The target is a FeoA domain protein from Corynebacterium, and the starting design is a minibinder of 75 residues. Every structure and every effect on binding described here is computed rather than measured.

Target sequence: MPHSDQMLTSVSIGQRCVLADINTEKLNEATRRRLAELGFRPGITVTITQKINSGGRVVKIGSTRYAIDGPTARQLHVNPIPA

Starting design: SNTETFEFVLNPSNPEARVKMFAEALRQFKDDEELFQLIKQAIAKELAKNPELARIFISKYPEYKPLIEELLKEQ

The two are predicted to dock like this:
């Protein structure tokens, strides 16, 4: 797979992706800690399931959905997995 | 399957933004019964962690006061 990742917010609803990187320099410490607590780390597979009107995204990892606000979602970089 | 859960990934230090996301999620997904119930459960967990959030939520979104009070009773 190419290492030309893209922001989570740029990916189509329904797309499966691998988390490639988290731009932690643009996230405050509380948000970084929350992401780590929830197991967000490079290598996990996520699927975008809904778009929130204010710019956020809902992603699914296993049996849990996560509502992520727009500014945070823009710092999550992913590689789409071909269907 | 009834094992699905929902979580919010929000800045804990910004309560106004958190309640705005709660309200948007409730409004946007009100017709998706299963997702709506998961969102309510997730909000209840957040209110349990930070009870002052309920007052901010009611202040900004008074239409949700009955729902918020219901969720607090589940504690």
């Amino acid at each position: 797979m190419p290492h030309s990742d893209q922001m989570l917010t740029s990916v189509s609803i329904g797309q499966r992706c691998v988390l490639a990187d988290i731009n932690t320099e643009k996230l405050n410490e509380a948000t970084r800690r929350r992401l780590a607590e929830l197991g967000f780390r490079p290598g996990i597979t996520v699927t975008i399931t809904q778009k929130i009107n204010s710019g956020g995204r809902v992603v699914k990892i296993g049996s849990t959905r996560y509502a992520i606000d727009g500014p945070t979602a823009r710092q999550l970089h992913v590689n789409p997995i071909p269907a | 399957s009834n094992t699905e859960t929902f979580e919010f990934v929000l800045n804990p230090s910004n309560p106004e933004a958190r309640v705005k996301m709660f309200a948007e999620a409730l409004r946007q997904f009100k017709d998706d019964e299963e997702l709506f119930q998961l969102i309510k459960q997730a909000i209840a967990k957040e209110l349990a962690k930070n009870p002052e959030l309920a007052r901010i939520f009611i202040s900004k979104y008074p239409e949700y006061k009955p729902l918020i009070e219901e969720l607090l009773k589940e504690q």

The binder's first strand, from Thr5 to Val9, pairs backbone to backbone with the target around Arg65 and Ala67. Its first helix lies across target Gln50 to Ser54, and its second brings Glu46 and Lys49 near target Arg34. Each round makes swaps in the template, the best binder design so far, and is judged against it.

## Round 1: positions 35 and 49

The binder carrying tryptophan in place of Leu35 and glutamine in place of Lys49 is predicted to bind far less well than the template. The indole extends leucine's contact with target Arg65 to Gln50 and Val58, while glutamine removes a positive charge near target Arg34. Both look helpful, but binder Phe8 and Glu46 lose their bonds to Arg34, which may matter more.

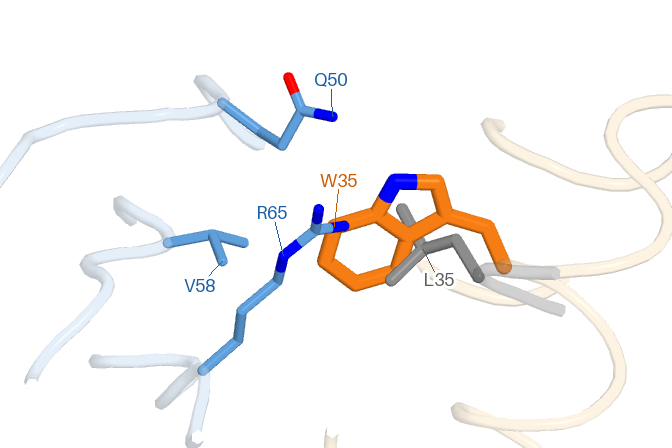
Tryptophan in place of Leu35 near target Gln50, Val58 and Arg65, with the old side chain gray, the new one orange and target residues blue. Only one of the repeated predictions is pictured each time, with dashes for its possible hydrogen bonds; the text counts only contacts that most of the models share.

## Round 2: positions 28 and 35

The variant with threonine in place of Gln28 and glutamate in place of Leu35 behaves in the model much like the template. Threonine gives up hydrogen bonds to the backbone of target Lys51 and Asn53 and rests against Gln50. Glutamate gains a salt bridge to target Arg65 as binder Glu4 loses its own, perhaps an even exchange.

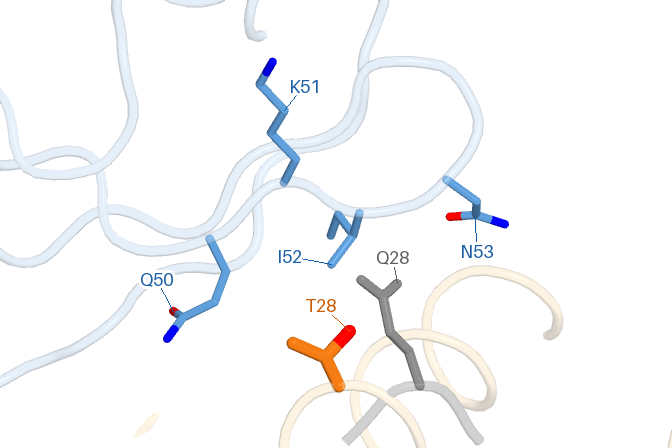
Threonine in place of Gln28, with target Gln50, Lys51, Ile52 and Asn53.

## Round 3: positions 6 and 8

With aspartate in place of Phe6 and isoleucine in place of Phe8, predicted affinity falls sharply. Both rings lay against target Ala67, and Phe6 also covered Val58 and Arg65. The variant cannot be placed reliably on the target, possibly because the pairing strand needs that nonpolar cover.

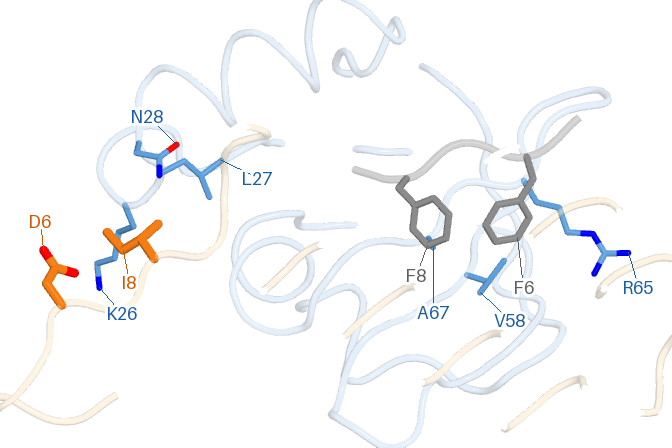
Aspartate in place of Phe6 and isoleucine in place of Phe8, overlaid on the template's pose near target Val58, Arg65 and Ala67.

## Round 4: positions 5 and 8

According to the model, valine in place of Thr5 and methionine in place of Phe8 greatly decrease binding. Valine keeps the strand pairing but lacks the hydroxyl that bonded to target Thr64. Methionine still touches target Ala67, but the backbone bond from this position to Arg34 disappears. Either loss could be responsible.

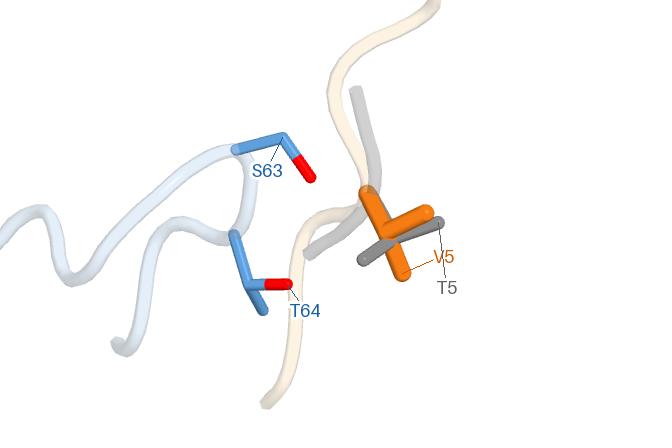
Valine in place of Thr5, beside target Ser63 and Thr64.

## Round 5: positions 3 and 21

Should histidine be put in place of Thr3 and phenylalanine in place of Met21, recognition of the target is expected to improve. Position 3 only grazes target Ser63 either way. Phenylalanine keeps methionine's contacts with target Ile52 and Asp69 and adds Ala67, so the broad ring is the likelier contributor. Both swaps enter the template.

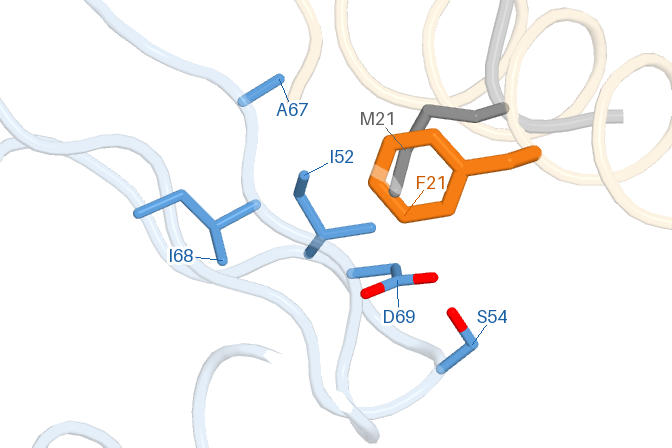
Phenylalanine in place of Met21, among target Ile52, Ala67 and Asp69.

## Round 6: positions 24 and 38

With aspartate in place of Glu24 and isoleucine in place of Leu38, the binder's predicted hold loosens greatly. Glutamate lay against target Ile52 and hydrogen-bonded to Ser54, which the shorter aspartate scarcely reaches. Binder Leu38 only brushed target Arg65, but a branched isoleucine may disturb its helix. The two effects cannot be separated.

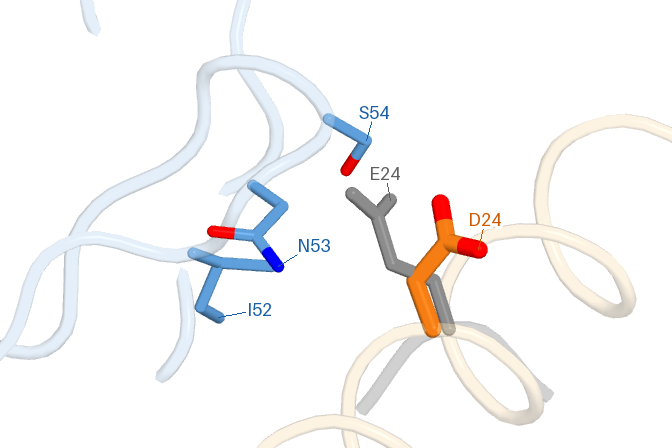
Aspartate in place of Glu24, near target Ile52, Asn53 and Ser54.

## Round 7: positions 13 and 21

The binder carrying asparagine in place of Ser13 and tyrosine in place of Phe21 underperforms the template in predicted binding. Position 13 stays peripheral, near target Asn28. Tyrosine retains target Asp69 but loses Ile52 and Ala67, suggesting that its hydroxyl is awkward in this partly nonpolar site.

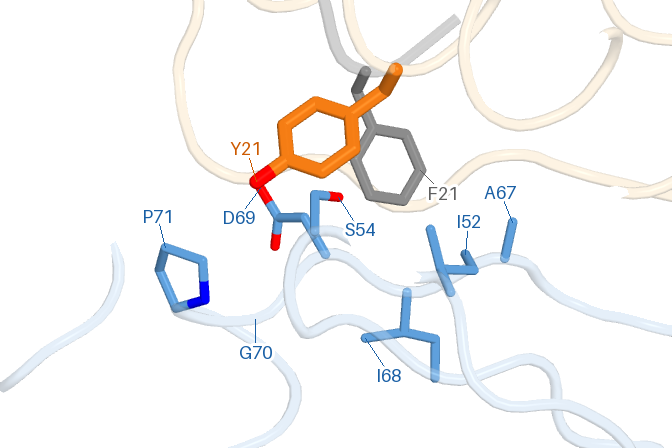
Tyrosine in place of Phe21, with target Ile52, Ala67 and Asp69.

## Round 8: positions 10 and 21

The variant with phenylalanine in place of Leu10 and leucine in place of Phe21 is modelled as a weaker binder. Position 10 loses its backbone bond to target Thr31 and most of its contact with Asp69, as though the ring fits the loop poorly. Leucine at 21 no longer reaches target Ala67.

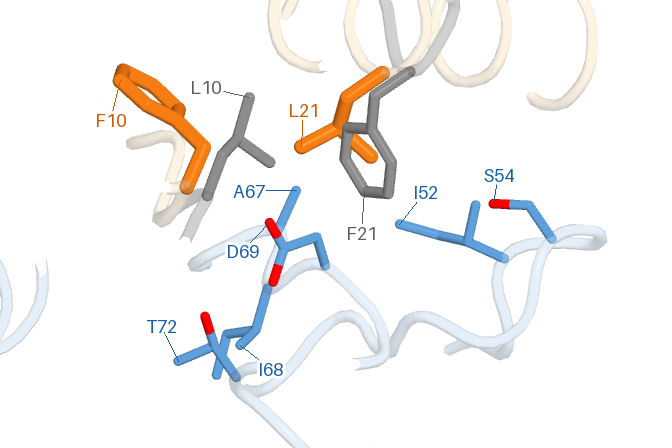
Leucine in place of Phe21 and phenylalanine in place of Leu10, around target Ile52, Ala67 and Asp69.

## Round 9: positions 4 and 6

For the variant with glutamine in place of Glu4 and glutamate in place of Phe6, computed affinity drops steeply, and no dependable pose emerges. The swaps remove the charge that paired with target Arg65 and the ring that covered Arg65 and Ala67. As in round 3, an acid seems a poor substitute for that ring, despite the nearby arginine.

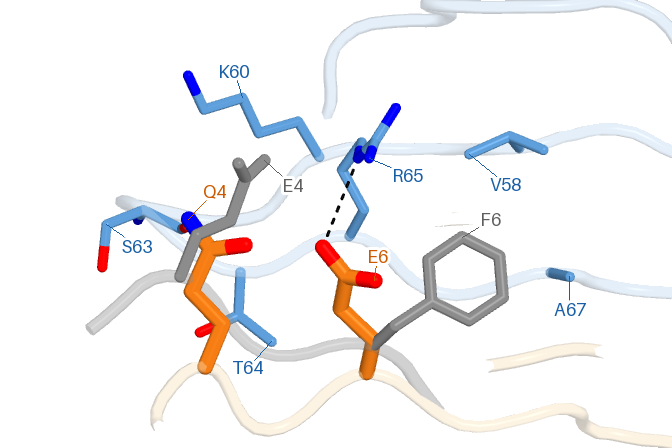
Glutamate in place of Phe6 and glutamine in place of Glu4, near target Lys60, Arg65 and Ala67.

## Round 10: positions 11 and 25

The model indicates that glycine in place of Asn11 and threonine in place of Ala25 increase binding. Glycine sheds contacts with target Leu27, Asn28 and Thr31 but keeps backbone bonds to Asp69 and Thr72, and threonine just reaches target Ile52. Contacts alone do not explain the gain, though glycine may let the loop turn with less strain. Both swaps are carried forward.

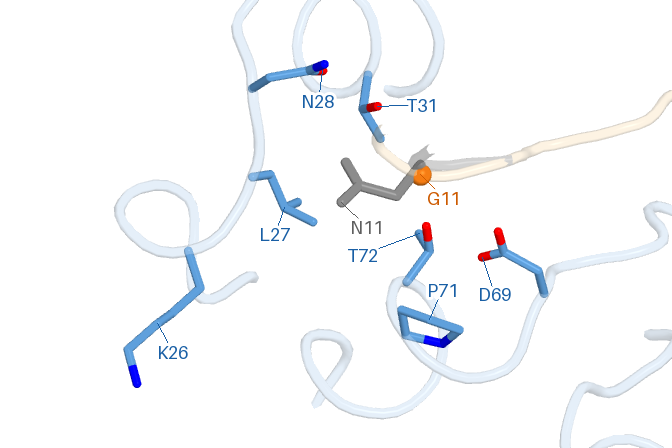
Glycine in place of Asn11, with target Asn28, Thr31, Asp69 and Thr72.

## Round 11: positions 8 and 10

Should tryptophan be put in place of Phe8 and lysine in place of Leu10, predicted recognition deteriorates. Tryptophan preserves the contacts with target Arg34 and Ala67, and lysine adds a salt bridge to Asp69. That bridge may not repay the loss of the backbone bond to target Thr31 and of binder Glu46's bridge to Arg34.

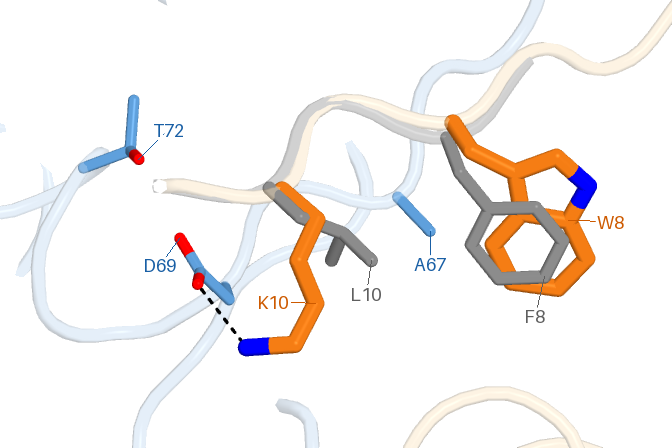
Lysine in place of Leu10 and tryptophan in place of Phe8, beside target Ala67, Asp69 and Thr72.

## Round 12: positions 38 and 46

With tyrosine in place of Leu38 and alanine in place of Glu46, the binder's hold is expected to loosen. Tyrosine makes no lasting contact, and alanine cannot pair with target Arg34. The missing salt bridge is the visible loss, although tyrosine could also affect the binder's own packing.

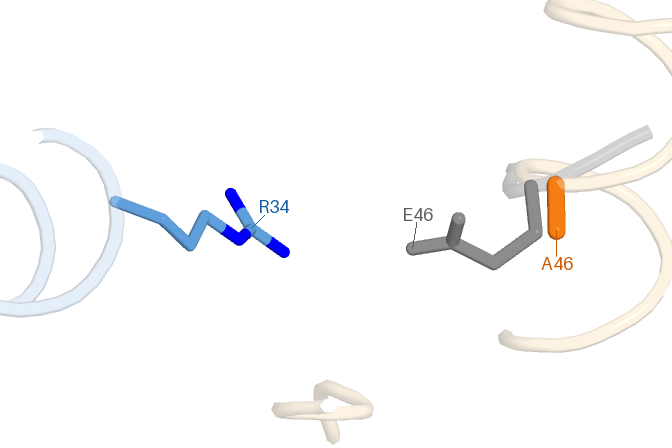
Alanine in place of Glu46, opposite target Arg34.

## Round 13: positions 21 and 29

The binder carrying leucine in place of Phe21 and aspartate in place of Phe29 roughly matches the template in predicted binding. Leucine again misses target Ala67, and aspartate abandons Gln50, Ile52 and Val58. New hydrogen bonds from binder Ser13 to target Asp69 may compensate. The template is retained.

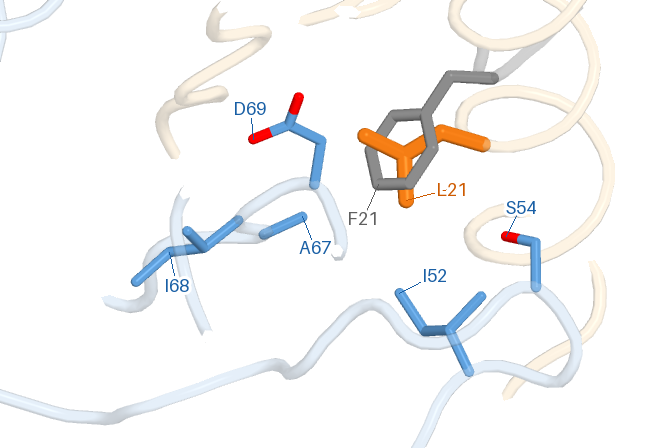
Leucine in place of Phe21, among target Ile52, Ala67 and Asp69.

## Round 14: positions 21 and 46

The variant with isoleucine in place of Phe21 and alanine in place of Glu46 behaves as a poorer binder in the model. Isoleucine loses target Ile52 and Ala67, as tyrosine did, and the bridge to target Arg34 is gone again. Binder Phe29 also slips off Ile52 and Val58, so the cost may be shared.

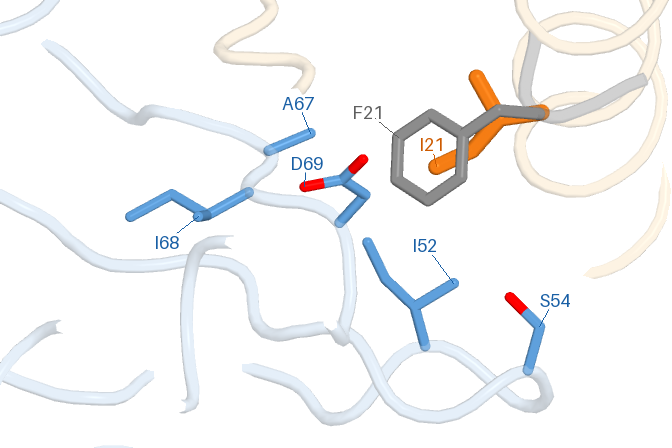
Isoleucine in place of Phe21, with target Ile52, Ala67 and Asp69.

## Round 15: positions 6 and 28

With tryptophan in place of Phe6 and asparagine in place of Gln28, predicted affinity holds about steady. The indole covers target Arg65 and Ala67 and adds Val58, while the shorter amide keeps its hydrogen bonds to target Lys51 and Asn53. Each apparently does its predecessor's job. Binder Glu46 loses its bridge without net cost.

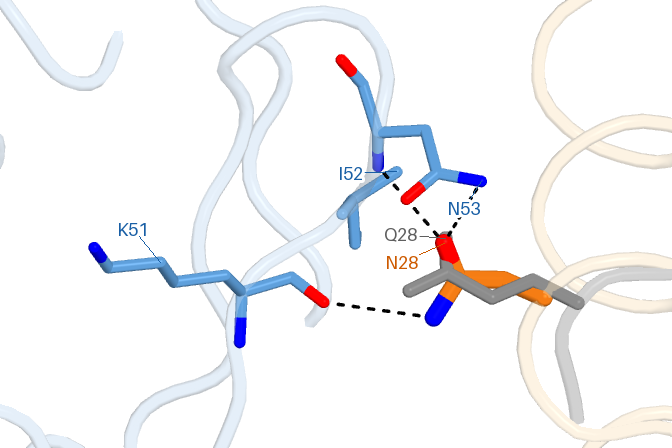
Asparagine in place of Gln28, beside target Lys51, Ile52 and Asn53.

## Round 16: positions 6 and 35

According to the model, methionine in place of Phe6 and tyrosine in place of Leu35 leave binding essentially unaffected. Methionine keeps target Arg65 but loses Ala67. Tyrosine, where leucine made only glancing contact, lies against target Gln50, Val58 and Arg65 and hydrogen-bonds to Thr49 and Arg65, perhaps offsetting that loss.

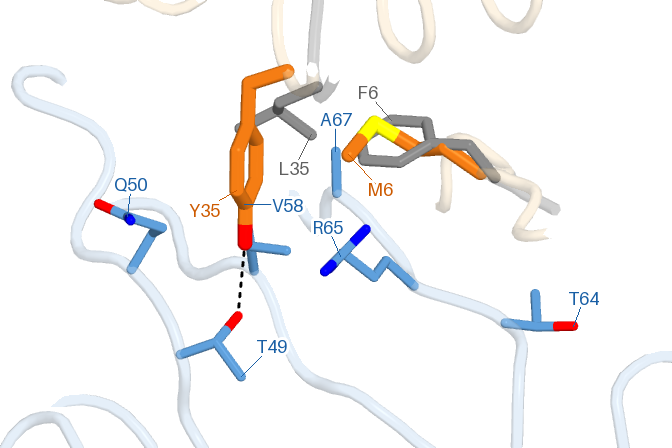
Tyrosine in place of Leu35 and methionine in place of Phe6, near target Thr49, Val58, Arg65 and Ala67.

## Round 17: positions 7 and 29

Should lysine be put in place of Glu7 and tryptophan in place of Phe29, predicted recognition continues much as before. Lysine forfeits the salt bridge to target Arg34 but keeps the strand pairing and the contact with Tyr66, so the backbone seems to matter more than the charge. Tryptophan retains target Gln50 and Ile52, though not Val58.

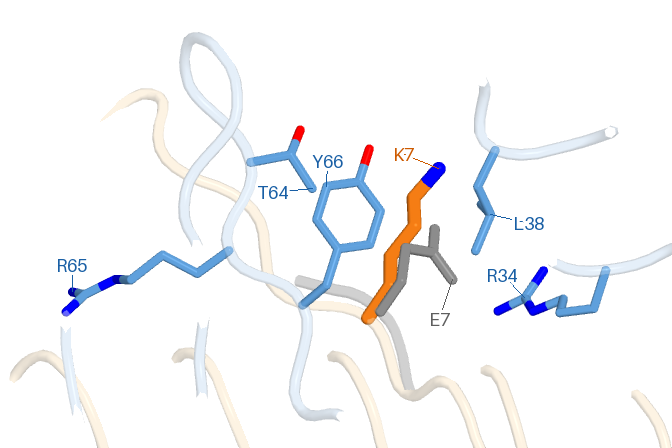
Lysine in place of Glu7, with target Arg34, Thr64 and Tyr66.

## Round 18: positions 4 and 8

With alanine in place of Glu4 and methionine in place of Phe8, the modelled hold loosens greatly. Alanine drops the bridge to target Arg65, and methionine leaves Ala67. Binder Thr5 also loses its bonds to target Ser63 and Thr64, suggesting that the end of the strand frays.

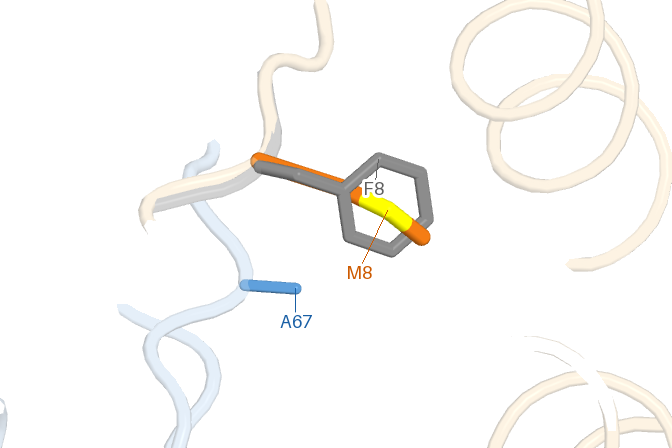
Methionine in place of Phe8, beside target Ala67.

## Round 19: positions 24 and 35

The binder carrying glycine in place of Glu24 and glycine in place of Leu35 is predicted to bind about as well as the template. The hydrogen bonds to target Ser54 vanish and position 35 stays marginal, while binder Lys20 gains a backbone bond to target Asn53. Glu24 thus appears dispensable, so its lost bonds alone are unlikely to explain round 6.

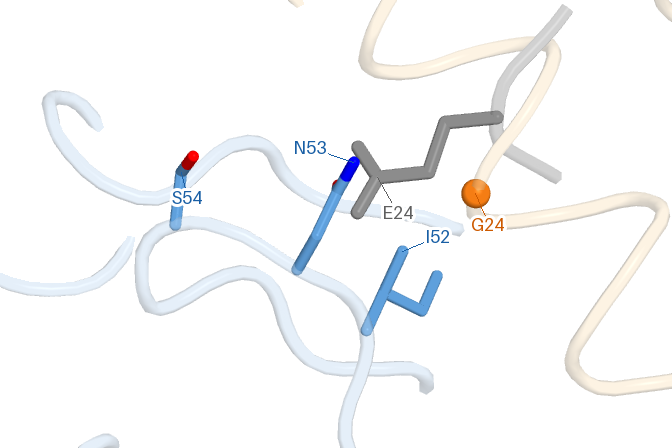
Glycine in place of Glu24, near target Ile52, Asn53 and Ser54.

## The final design and what the target favors

The best design is the template from round 10, which differs from the start by His3, Gly11, Phe21 and Thr25. It is predicted to bind far better than the starting design, with a confidently modelled interface.

Final design: SNHETFEFVLGPSNPEARVKFFAETLRQFKDDEELFQLIKQAIAKELAKNPELARIFISKYPEYKPLIEELLKEQ

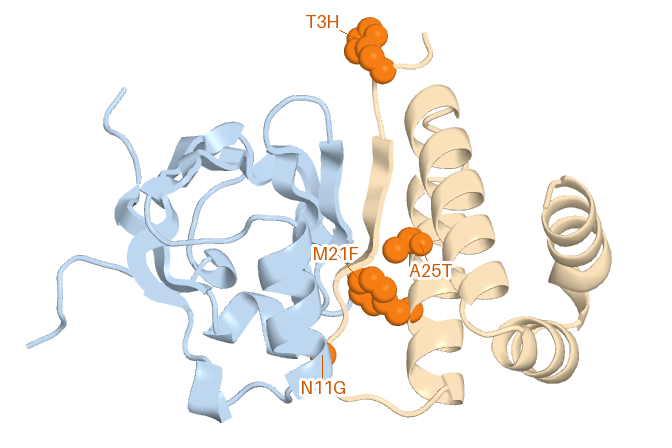
The whole final complex, with the target pale blue, the binder pale orange and side chains that differ from the start as orange spheres.

The predictions favor a binder strand paired along target Ser63 to Asp69, with a large nonpolar side chain at position 6, phenylalanine at 8, and the unvaried Val9 against target Leu35, Tyr66 and Ile68. They favor Leu10 and Gly11 in the loop, and phenylalanine at 21 spanning target Ile52, Ala67 and Asp69, though leucine there is tolerated in one pairing. Acids at binder positions 4 and 46, facing target Arg65 and Arg34, seem worth keeping, while positions 7, 24, 28, 29 and 35 each accept some substitution.

Because swaps came in pairs, these assignments remain inferences. On that basis, the predictions argue against an acid at binder position 6, tyrosine or isoleucine at 21, replacing binder Phe8, Leu10 or Leu38, and adding side-chain contacts at the expense of backbone hydrogen bonds along the strand.